A site that mixes positive charges, nonpolar rings and exposed backbone asks a binder for several kinds of chemistry at once. Here that site belongs to the growth inhibitor PemK from Hyphomicrobiales, and the binder is a helical, 91-residue minibinder. All structures and outcomes are computed, not measured.

Target: MRLPDRVEPGLVLKYGYLWSDEAESGREDGRKDRPAVVVLRREIVRNTLMVTVAAMTHSPPRAGQRPVMVPPAVKQRLGLDEQASWIVTHELNTFVWPGPDLRPIGRLPGSADDRCFYGYIPNSLLRKIVQGIADNRAEQRFKLVKRSFEGP

Starting binder: MKKEKESKEAKKFRKKIKKKYKKLAKKNLSIKEFFKQLLKLSKENKKFYKKRGYKYDQAEGNRNYTEALDKGGERLGIKDPDEAEEEFLKQ

Here is the predicted structure of the unmutated complex.
Amino acid sequence: MRLPDRVEPGLVLKYGYLWSDEAESGREDGRKDRPAVVVLRREIVRNTLMVTVAAMTHSPPRAGQRPVMVPPAVKQRLGLDEQASWIVTHELNTFVWPGPDLRPIGRLPGSADDRCFYGYIPNSLLRKIVQGIADNRAEQRFKLVKRSFEGP
Amino acid sequence: MKKEKESKEAKKFRKKIKKKYKKLAKKNLSIKEFFKQLLKLSKENKKFYKKRGYKYDQAEGNRNYTEALDKGGERLGIKDPDEAEEEFLKQ
Repeated sequence: MRLPDRVEPGLVLKYGYLWSDEAESGREDGRKDRPAVVVLRREIVRNTLMVTVAAMTHSPPRAGQRPVMVPPAVKQRLGLDEQASWIVTHELNTFVWPGPDLRPIGRLPGSADDRCFYGYIPNSLLRKIVQGIADNRAEQRFKLVKRSFEGP
Repeated sequence: MKKEKESKEAKKFRKKIKKKYKKLAKKNLSIKEFFKQLLKLSKENKKFYKKRGYKYDQAEGNRNYTEALDKGGERLGIKDPDEAEEEFLKQ
């Protein structure tokens, strides 16, 4: 599986995202792989990189949860489907890079789709996502799921 | 399945198209002309790989476009490049 040269906010990964209610029920693995946007990158002691991601979903979150709609042109440039999508800003996953939950976007090793990332979103969209996250945190409607370091 | 290696021709084109995007981001253009040229480069890039059967790196193509959109938009005073692009595409 090919990793990106640099991990930075705005990068879109294919990720085994674990919803907060699944984590609270004792699950350690997400049910579905999905696109997820890097919203925070933080280097910790001894060159450990912590990465935080927001999920992309076809299921529109409730308006009070401050979802951010992904423009169709942005989805097209990422090579994603044409279905309407939203970035979830009321919960996130955080993990040590690269972790066991990254997925290749294709099924065949060594193909052009061996990479675990779709591309990047524009800065204007990233700012909307970060603002939605900040607002949810300020209103105490926010959950953070810490992912396991163990792989399969 | 065969592991894909970038050809000499594809490497040369990849560098050339990247330079075109960077040059476009620096041009003094109307907003409409900026988006017109941005889309033209995107189509030229995809067409090169399609005609030759080379593997298209969607992530690199996306990065080139997105960086040009961000830098060109900032230079041209576009407050929300995503909204401006969507408005342009409606025409």

Each candidate edits the working design, the best binder so far.

Binder Leu39, in helix 2, has no steady contact with PemK. How does Leu39Asp fare?

Prediction: Far worse, with no reliable pose. A carboxylate here may disturb the binder's own packing; target contacts offer no explanation.

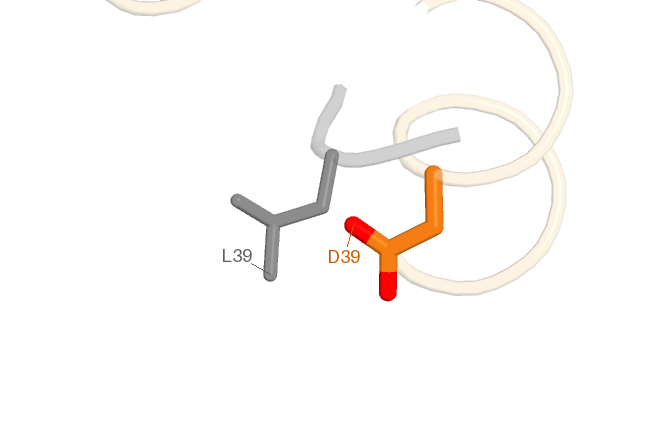
Leu39Asp on the earlier pose, old side chain gray and new orange, with no target residue (blue elsewhere) near enough to draw. Throughout, dashed lines are the polar contacts of just the one model drawn; the description keeps to bonds found in a majority of the models.

Binder Asn62, in helix 3, hydrogen-bonds to the target backbone at Arg77 and Tyr120 and lies against Gly119 and Tyr120. Should you prioritize Asn62Lys?

Prediction: No, modelled binding falls sharply and placement becomes uncertain. Lysine is longer and cannot accept hydrogen bonds, so it probably cannot replace the amide.

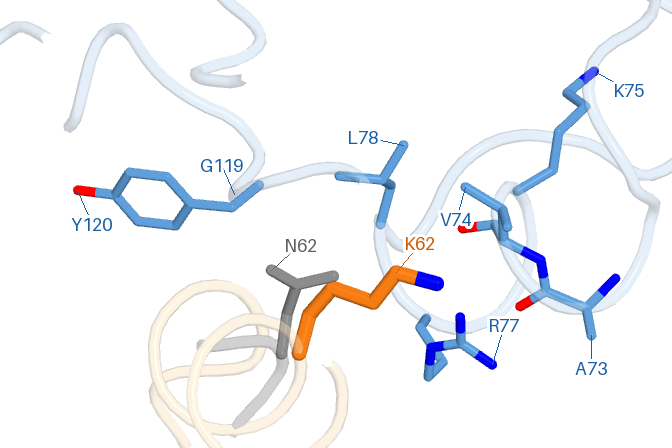
Asn62Lys on the earlier pose, with target Arg77, Gly119 and Tyr120.

In binder helix 3, Gln58 hydrogen-bonds to the backbone of target Arg77, and Tyr65 rests against that arginine. How does Gln58Arg+Tyr65Phe compare with the working design?

Prediction: It falls far short, without a dependable pose. Added positive charge near Arg77 may hurt, but so may losing the tyrosine hydroxyl.

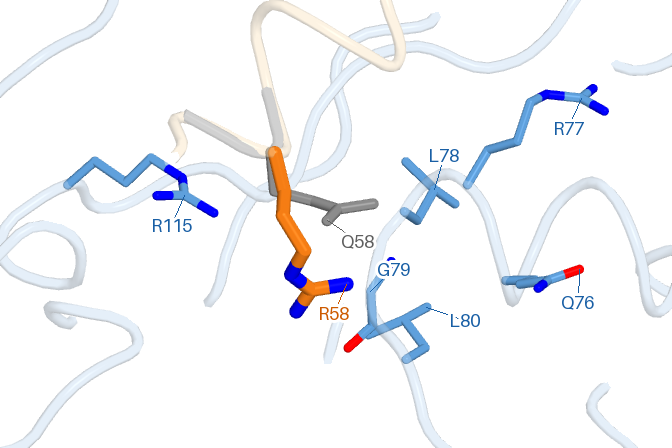
Gln58Arg on the earlier pose, with target Arg77 and Arg115.

Also in helix 3, binder Arg63 pairs with target Glu8 and leans on Tyr120, while binder Leu69 meets target Pro122. Does Arg63Leu+Leu69Ala lower predicted binding?

Prediction: Yes, steeply, and no clear pose emerges. The lost charge, the reduced nonpolar bulk or both could be responsible.

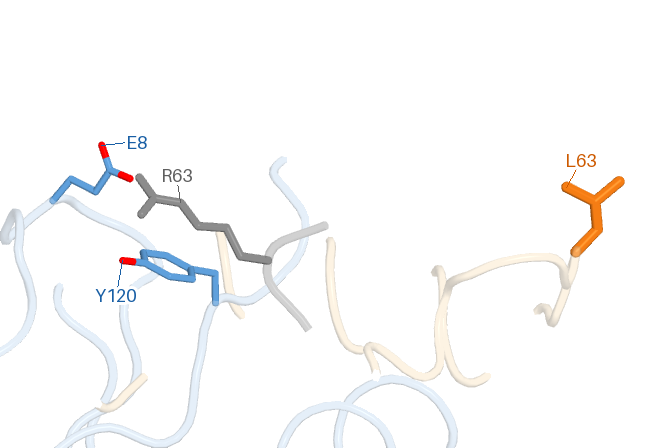
Arg63Leu on the earlier pose, with target Glu8 and Tyr120.

Binder Gln58 bonds to target Arg77, and its helix neighbour Ala59 touches target Phe117. Is predicted binding preserved in Gln58Pro+Ala59Ser?

Prediction: No, it is greatly reduced, and the pose is uncertain. Proline removes the amide and may distort the helix, while serine may suit the aromatic ring poorly.

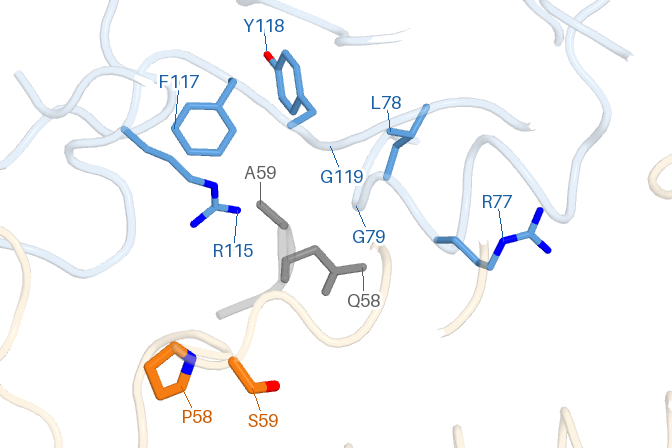
Gln58Pro+Ala59Ser on the earlier pose, with target Arg77 and Phe117.

In binder helix 4, Glu85 forms a salt bridge with target Arg77, and Leu89 grazes target Ala73. How does Glu85Val+Leu89Arg fare?

Prediction: Much worse, with no trustworthy placement. Removing an acid and adding a base near Arg77 is probably unfavorable, though the effects cannot be separated.

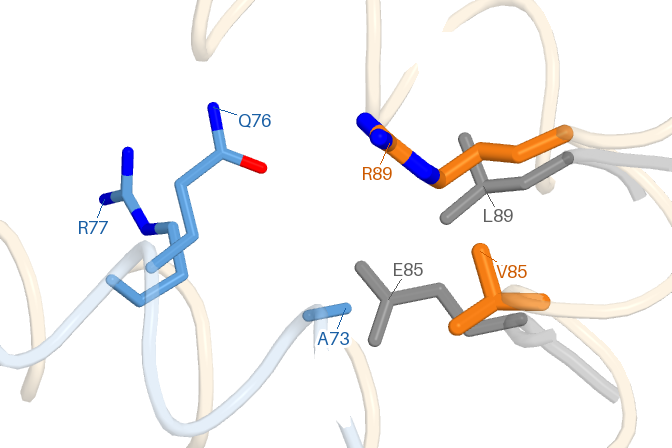
Glu85Val+Leu89Arg with target Ala73, Gln76 and Arg77.

Binder Ala59 sits against target Phe117, and binder Leu89 just reaches target Ala73. Does Ala59Thr+Leu89Val deserve priority?

Prediction: No, expected binding falls heavily and the pose is unresolved. Threonine may crowd Phe117, and both new residues are beta-branched, which helices tend to dislike.

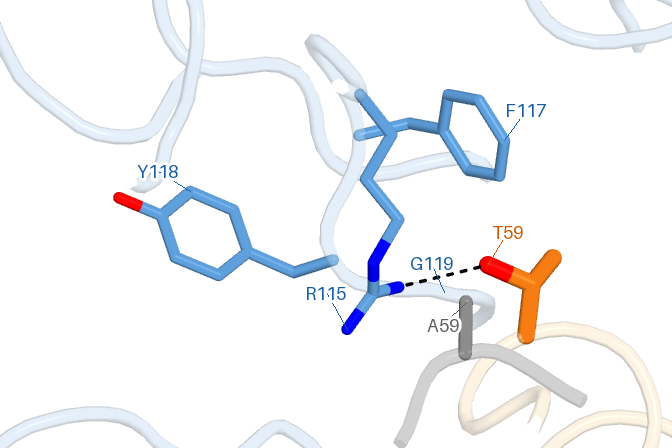
Ala59Thr with target Arg115 and Phe117.

Binder Leu69 lies against target Pro122. How does Leu69Ser alone compare?

Prediction: It falls well short, leaving no reliable pose. Serine, like the earlier alanine, is probably too small to cover the proline ring.

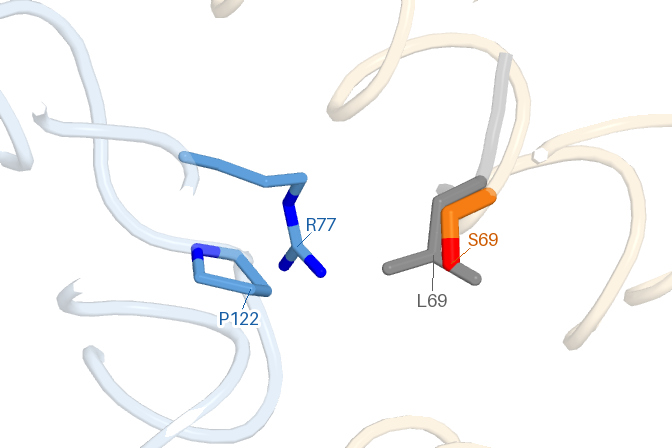
Leu69Ser with target Arg77 and Pro122.

Binder Arg63 engages target Glu8 and Tyr120. If you introduce Arg63Ala, does modelled binding go down?

Prediction: Yes, it drops sharply. Ala63 makes no lasting contact, and binder Asn62 stops packing against Tyr120. Arginine's reach and charge may both contribute.

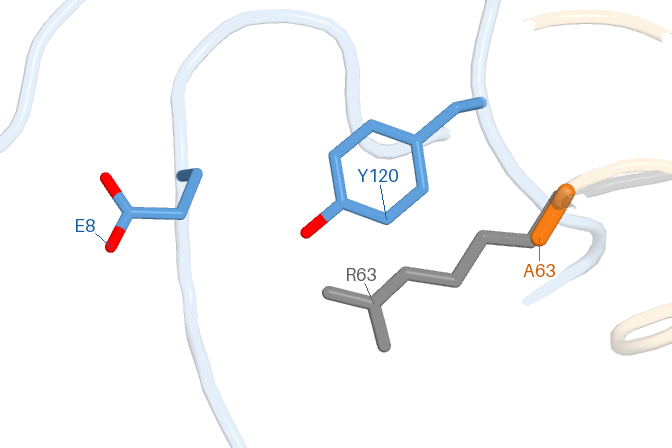
Arg63Ala with target Glu8 and Tyr120.

Binder Glu85 pairs its charge with target Arg77. Does Glu85Gln preserve predicted binding?

Prediction: No, it is reduced. Gln85 still hydrogen-bonds to Arg77, but the salt bridge is gone. Since the two side chains are similar in size, the charge itself seems to matter.

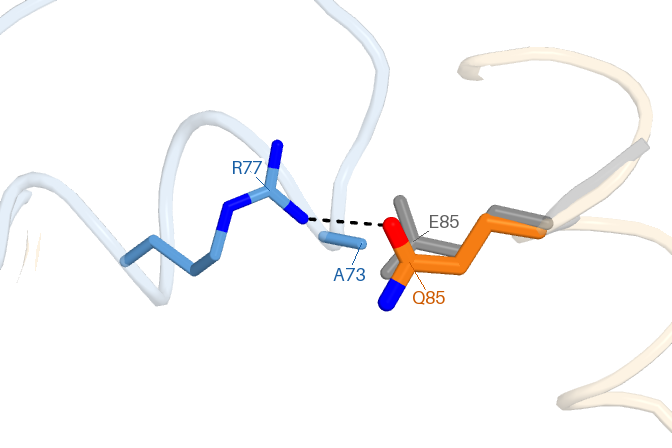
Glu85Gln with target Ala73 and Arg77.

In binder helix 3, Tyr65 meets target Arg77, while Asp70 touches target Pro122 and Asn123, bonding to the latter's backbone. How does Tyr65Asp+Asp70Ser fare?

Prediction: Far worse, with placement in doubt. An acid near Arg77 apparently cannot make up for the lost ring, the shortened residue 70, or both.

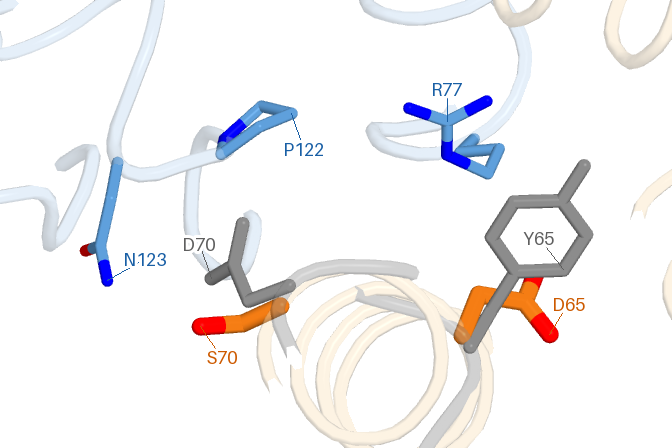
Tyr65Asp+Asp70Ser on the earlier pose, with target Arg77, Pro122 and Asn123.

Binder loop residue Asp80 forms a salt bridge with target Lys128, and Glu86, in binder helix 4, brushes target Pro72. Should you prioritize Asp80Glu+Glu86Val?

Prediction: No, computed binding falls steeply, without a clear pose. The longer acid may fit the loop badly, or valine may weaken helix 4.

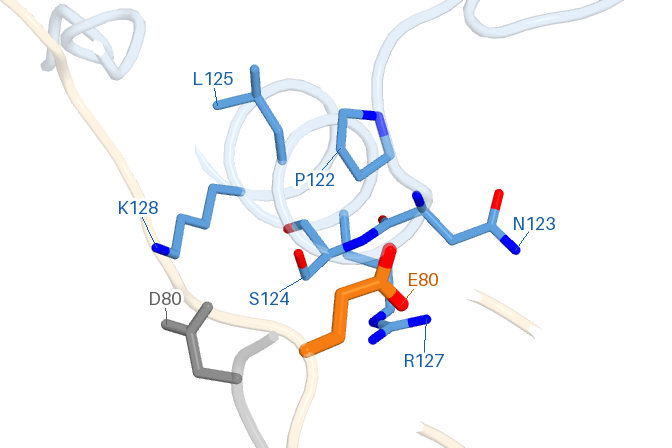
Asp80Glu on the earlier pose, with target Ser124, Arg127 and Lys128.

Neither Leu39 nor Ser42, in binder helix 2, keeps contact with the target. How does Leu39His+Ser42Glu compare?

Prediction: It outperforms the working design, and both edits carry forward. His39 stays off the target, while Glu42 lightly touches target Arg77 and may add electrostatic attraction, though neither edit is tested alone. Binder Asn62 again loses its packing against target Tyr120, so that contact seems dispensable.

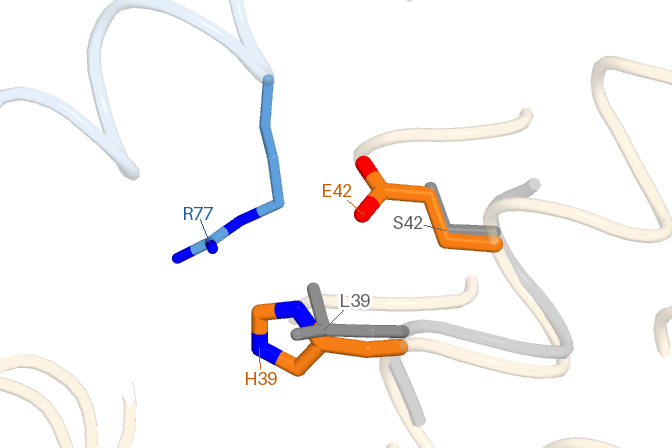
Leu39His+Ser42Glu with target Arg77.

Binder Lys2, in the N-terminal loop, has no regular target partner. Does Lys2Ser lower expected binding?

Prediction: No, it holds about steady. Ser2 also lacks a partner, which probably explains the indifference, and the edit is not kept.

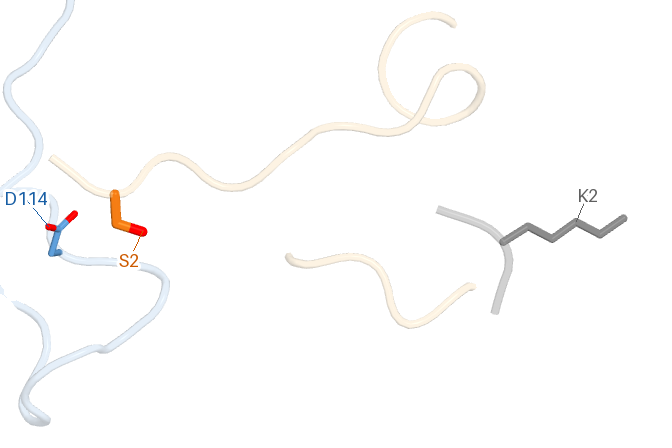
Lys2Ser with target Asp114, the old binder laid onto the new pose.

Binder Thr66, in helix 3, rests on target Pro122. Is modelled binding preserved in Thr66Ser?

Prediction: No, it is much reduced, although Ser66 still touches Pro122. Binder Gln58 trades target Gly79 for hydrogen bonds to Leu78 and Arg115, binder Ala59 leaves Arg115, and binder Asn62 shifts its packing from target Gly119 to Tyr120. Threonine's methyl may help seat the whole helix, and the new hydrogen bonds do not compensate.

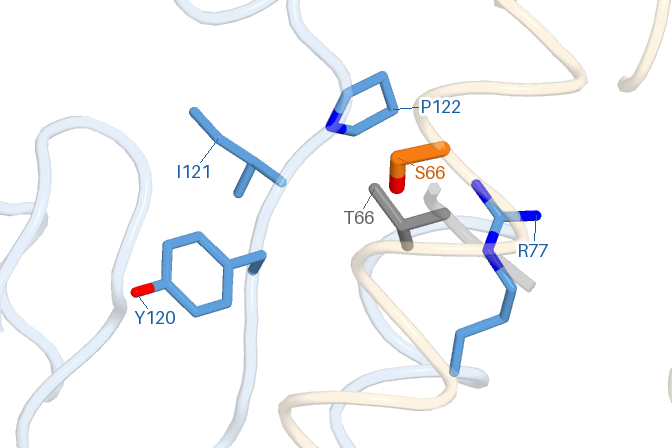
Thr66Ser with target Tyr120, Ile121 and Pro122.

Binder Pro81, at the start of helix 4, skims target Ser124. How does Pro81Val fare?

Prediction: Better, and it joins the working design. Val81 lightly touches both Ser124 and target Pro122. These faint contacts explain little, but replacing proline frees a backbone NH and may let the helix settle.

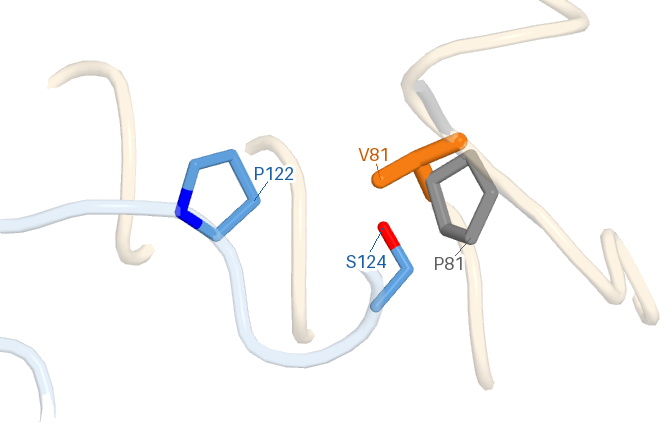
Pro81Val with target Pro122 and Ser124.

Binder Asp82, in helix 4, touches target Pro71 and Pro122 and hydrogen-bonds to Ser124 and the Leu125 backbone. Does Asp82Glu deserve priority?

Prediction: Yes, modelled binding rises, and the edit is kept. Glu82 gives up Pro122 and the backbone bond but retains Pro71 and the Ser124 bond, lies against Ser124 and Leu125, and forms a salt bridge with target Lys128. The extra methylene probably supplies the reach. Binder Asp80 now also presses against Lys128, while binder Val81 settles on Pro122 and bonds to Ser124 through its own backbone.

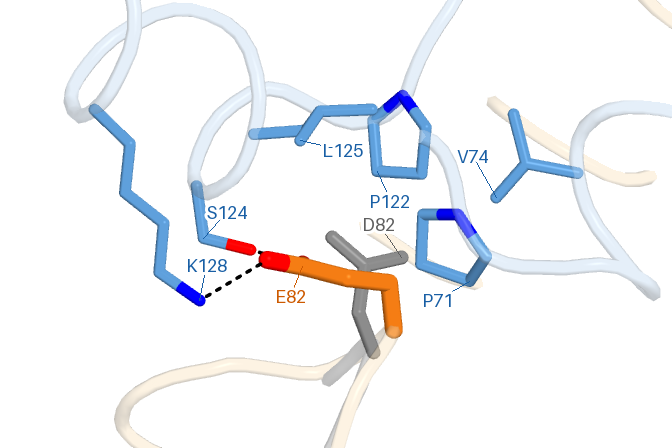
Asp82Glu with target Pro71, Ser124, Leu125 and Lys128.

Binder Glu82 pairs with target Lys128, while binder Glu85 pairs with target Arg77 and touches Ala73. How does Glu82Arg+Glu85Ala compare?

Prediction: It falls far short, with no dependable pose. Both acids disappear, and the new arginine may repel Lys128.

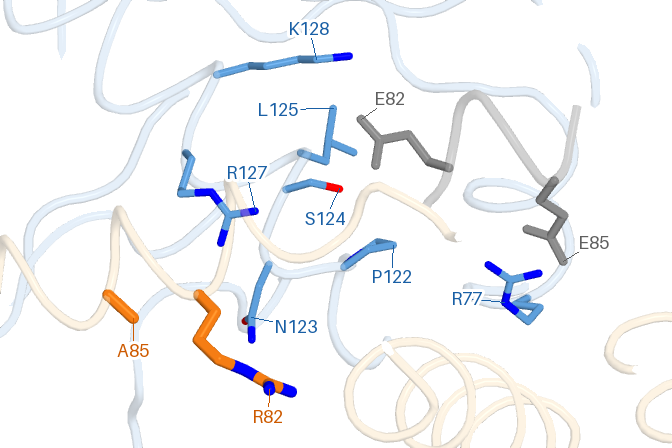
Glu82Arg+Glu85Ala on the earlier pose, with target Arg77 and Lys128.

The best design overall carries Leu39His+Ser42Glu+Pro81Val+Asp82Glu. It is predicted to bind far better than the start, with a confidently modelled interface.

Its sequence: MKKEKESKEAKKFRKKIKKKYKKLAKKNLSIKEFFKQLHKLEKENKKFYKKRGYKYDQAEGNRNYTEALDKGGERLGIKDVEEAEEEFLKQ

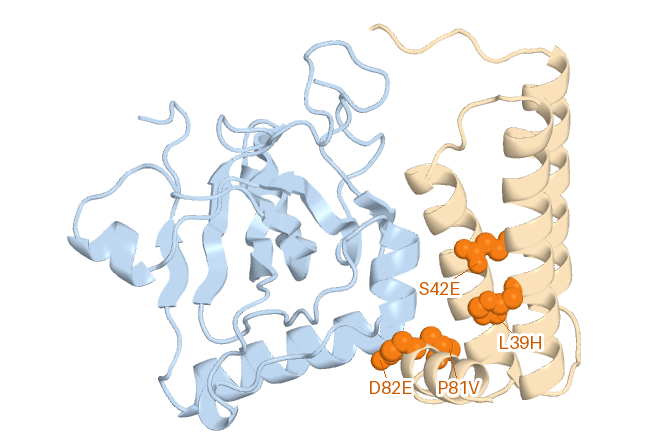
The final complex, target pale blue and binder pale orange, with side chains changed from the start as orange spheres.

The predictions favor a binder that fits helix 3 closely to PemK. That means amides at binder positions 58 and 62 for the target backbone, a small Ala59 against target Phe117, a long Arg63 over target Tyr120, and Tyr65 beside target Arg77. Binder Thr66, Leu69 and Asp70 cover the target from Tyr120 to Asn123. Single edits support the choices at 62, 63, 66 and 69; the others rest on paired edits.

They also favor acids facing the target's bases: binder Glu85 for Arg77, and binder Asp80, Glu82 and Glu83 around Lys128, with valine preferred to proline at 81. His39 and Glu42 help as a pair. They discourage trimming the side chains that seat helix 3, neutralizing the interface acids, adding positive charge near target Arg77 or Lys128, and placing aspartate at binder position 39.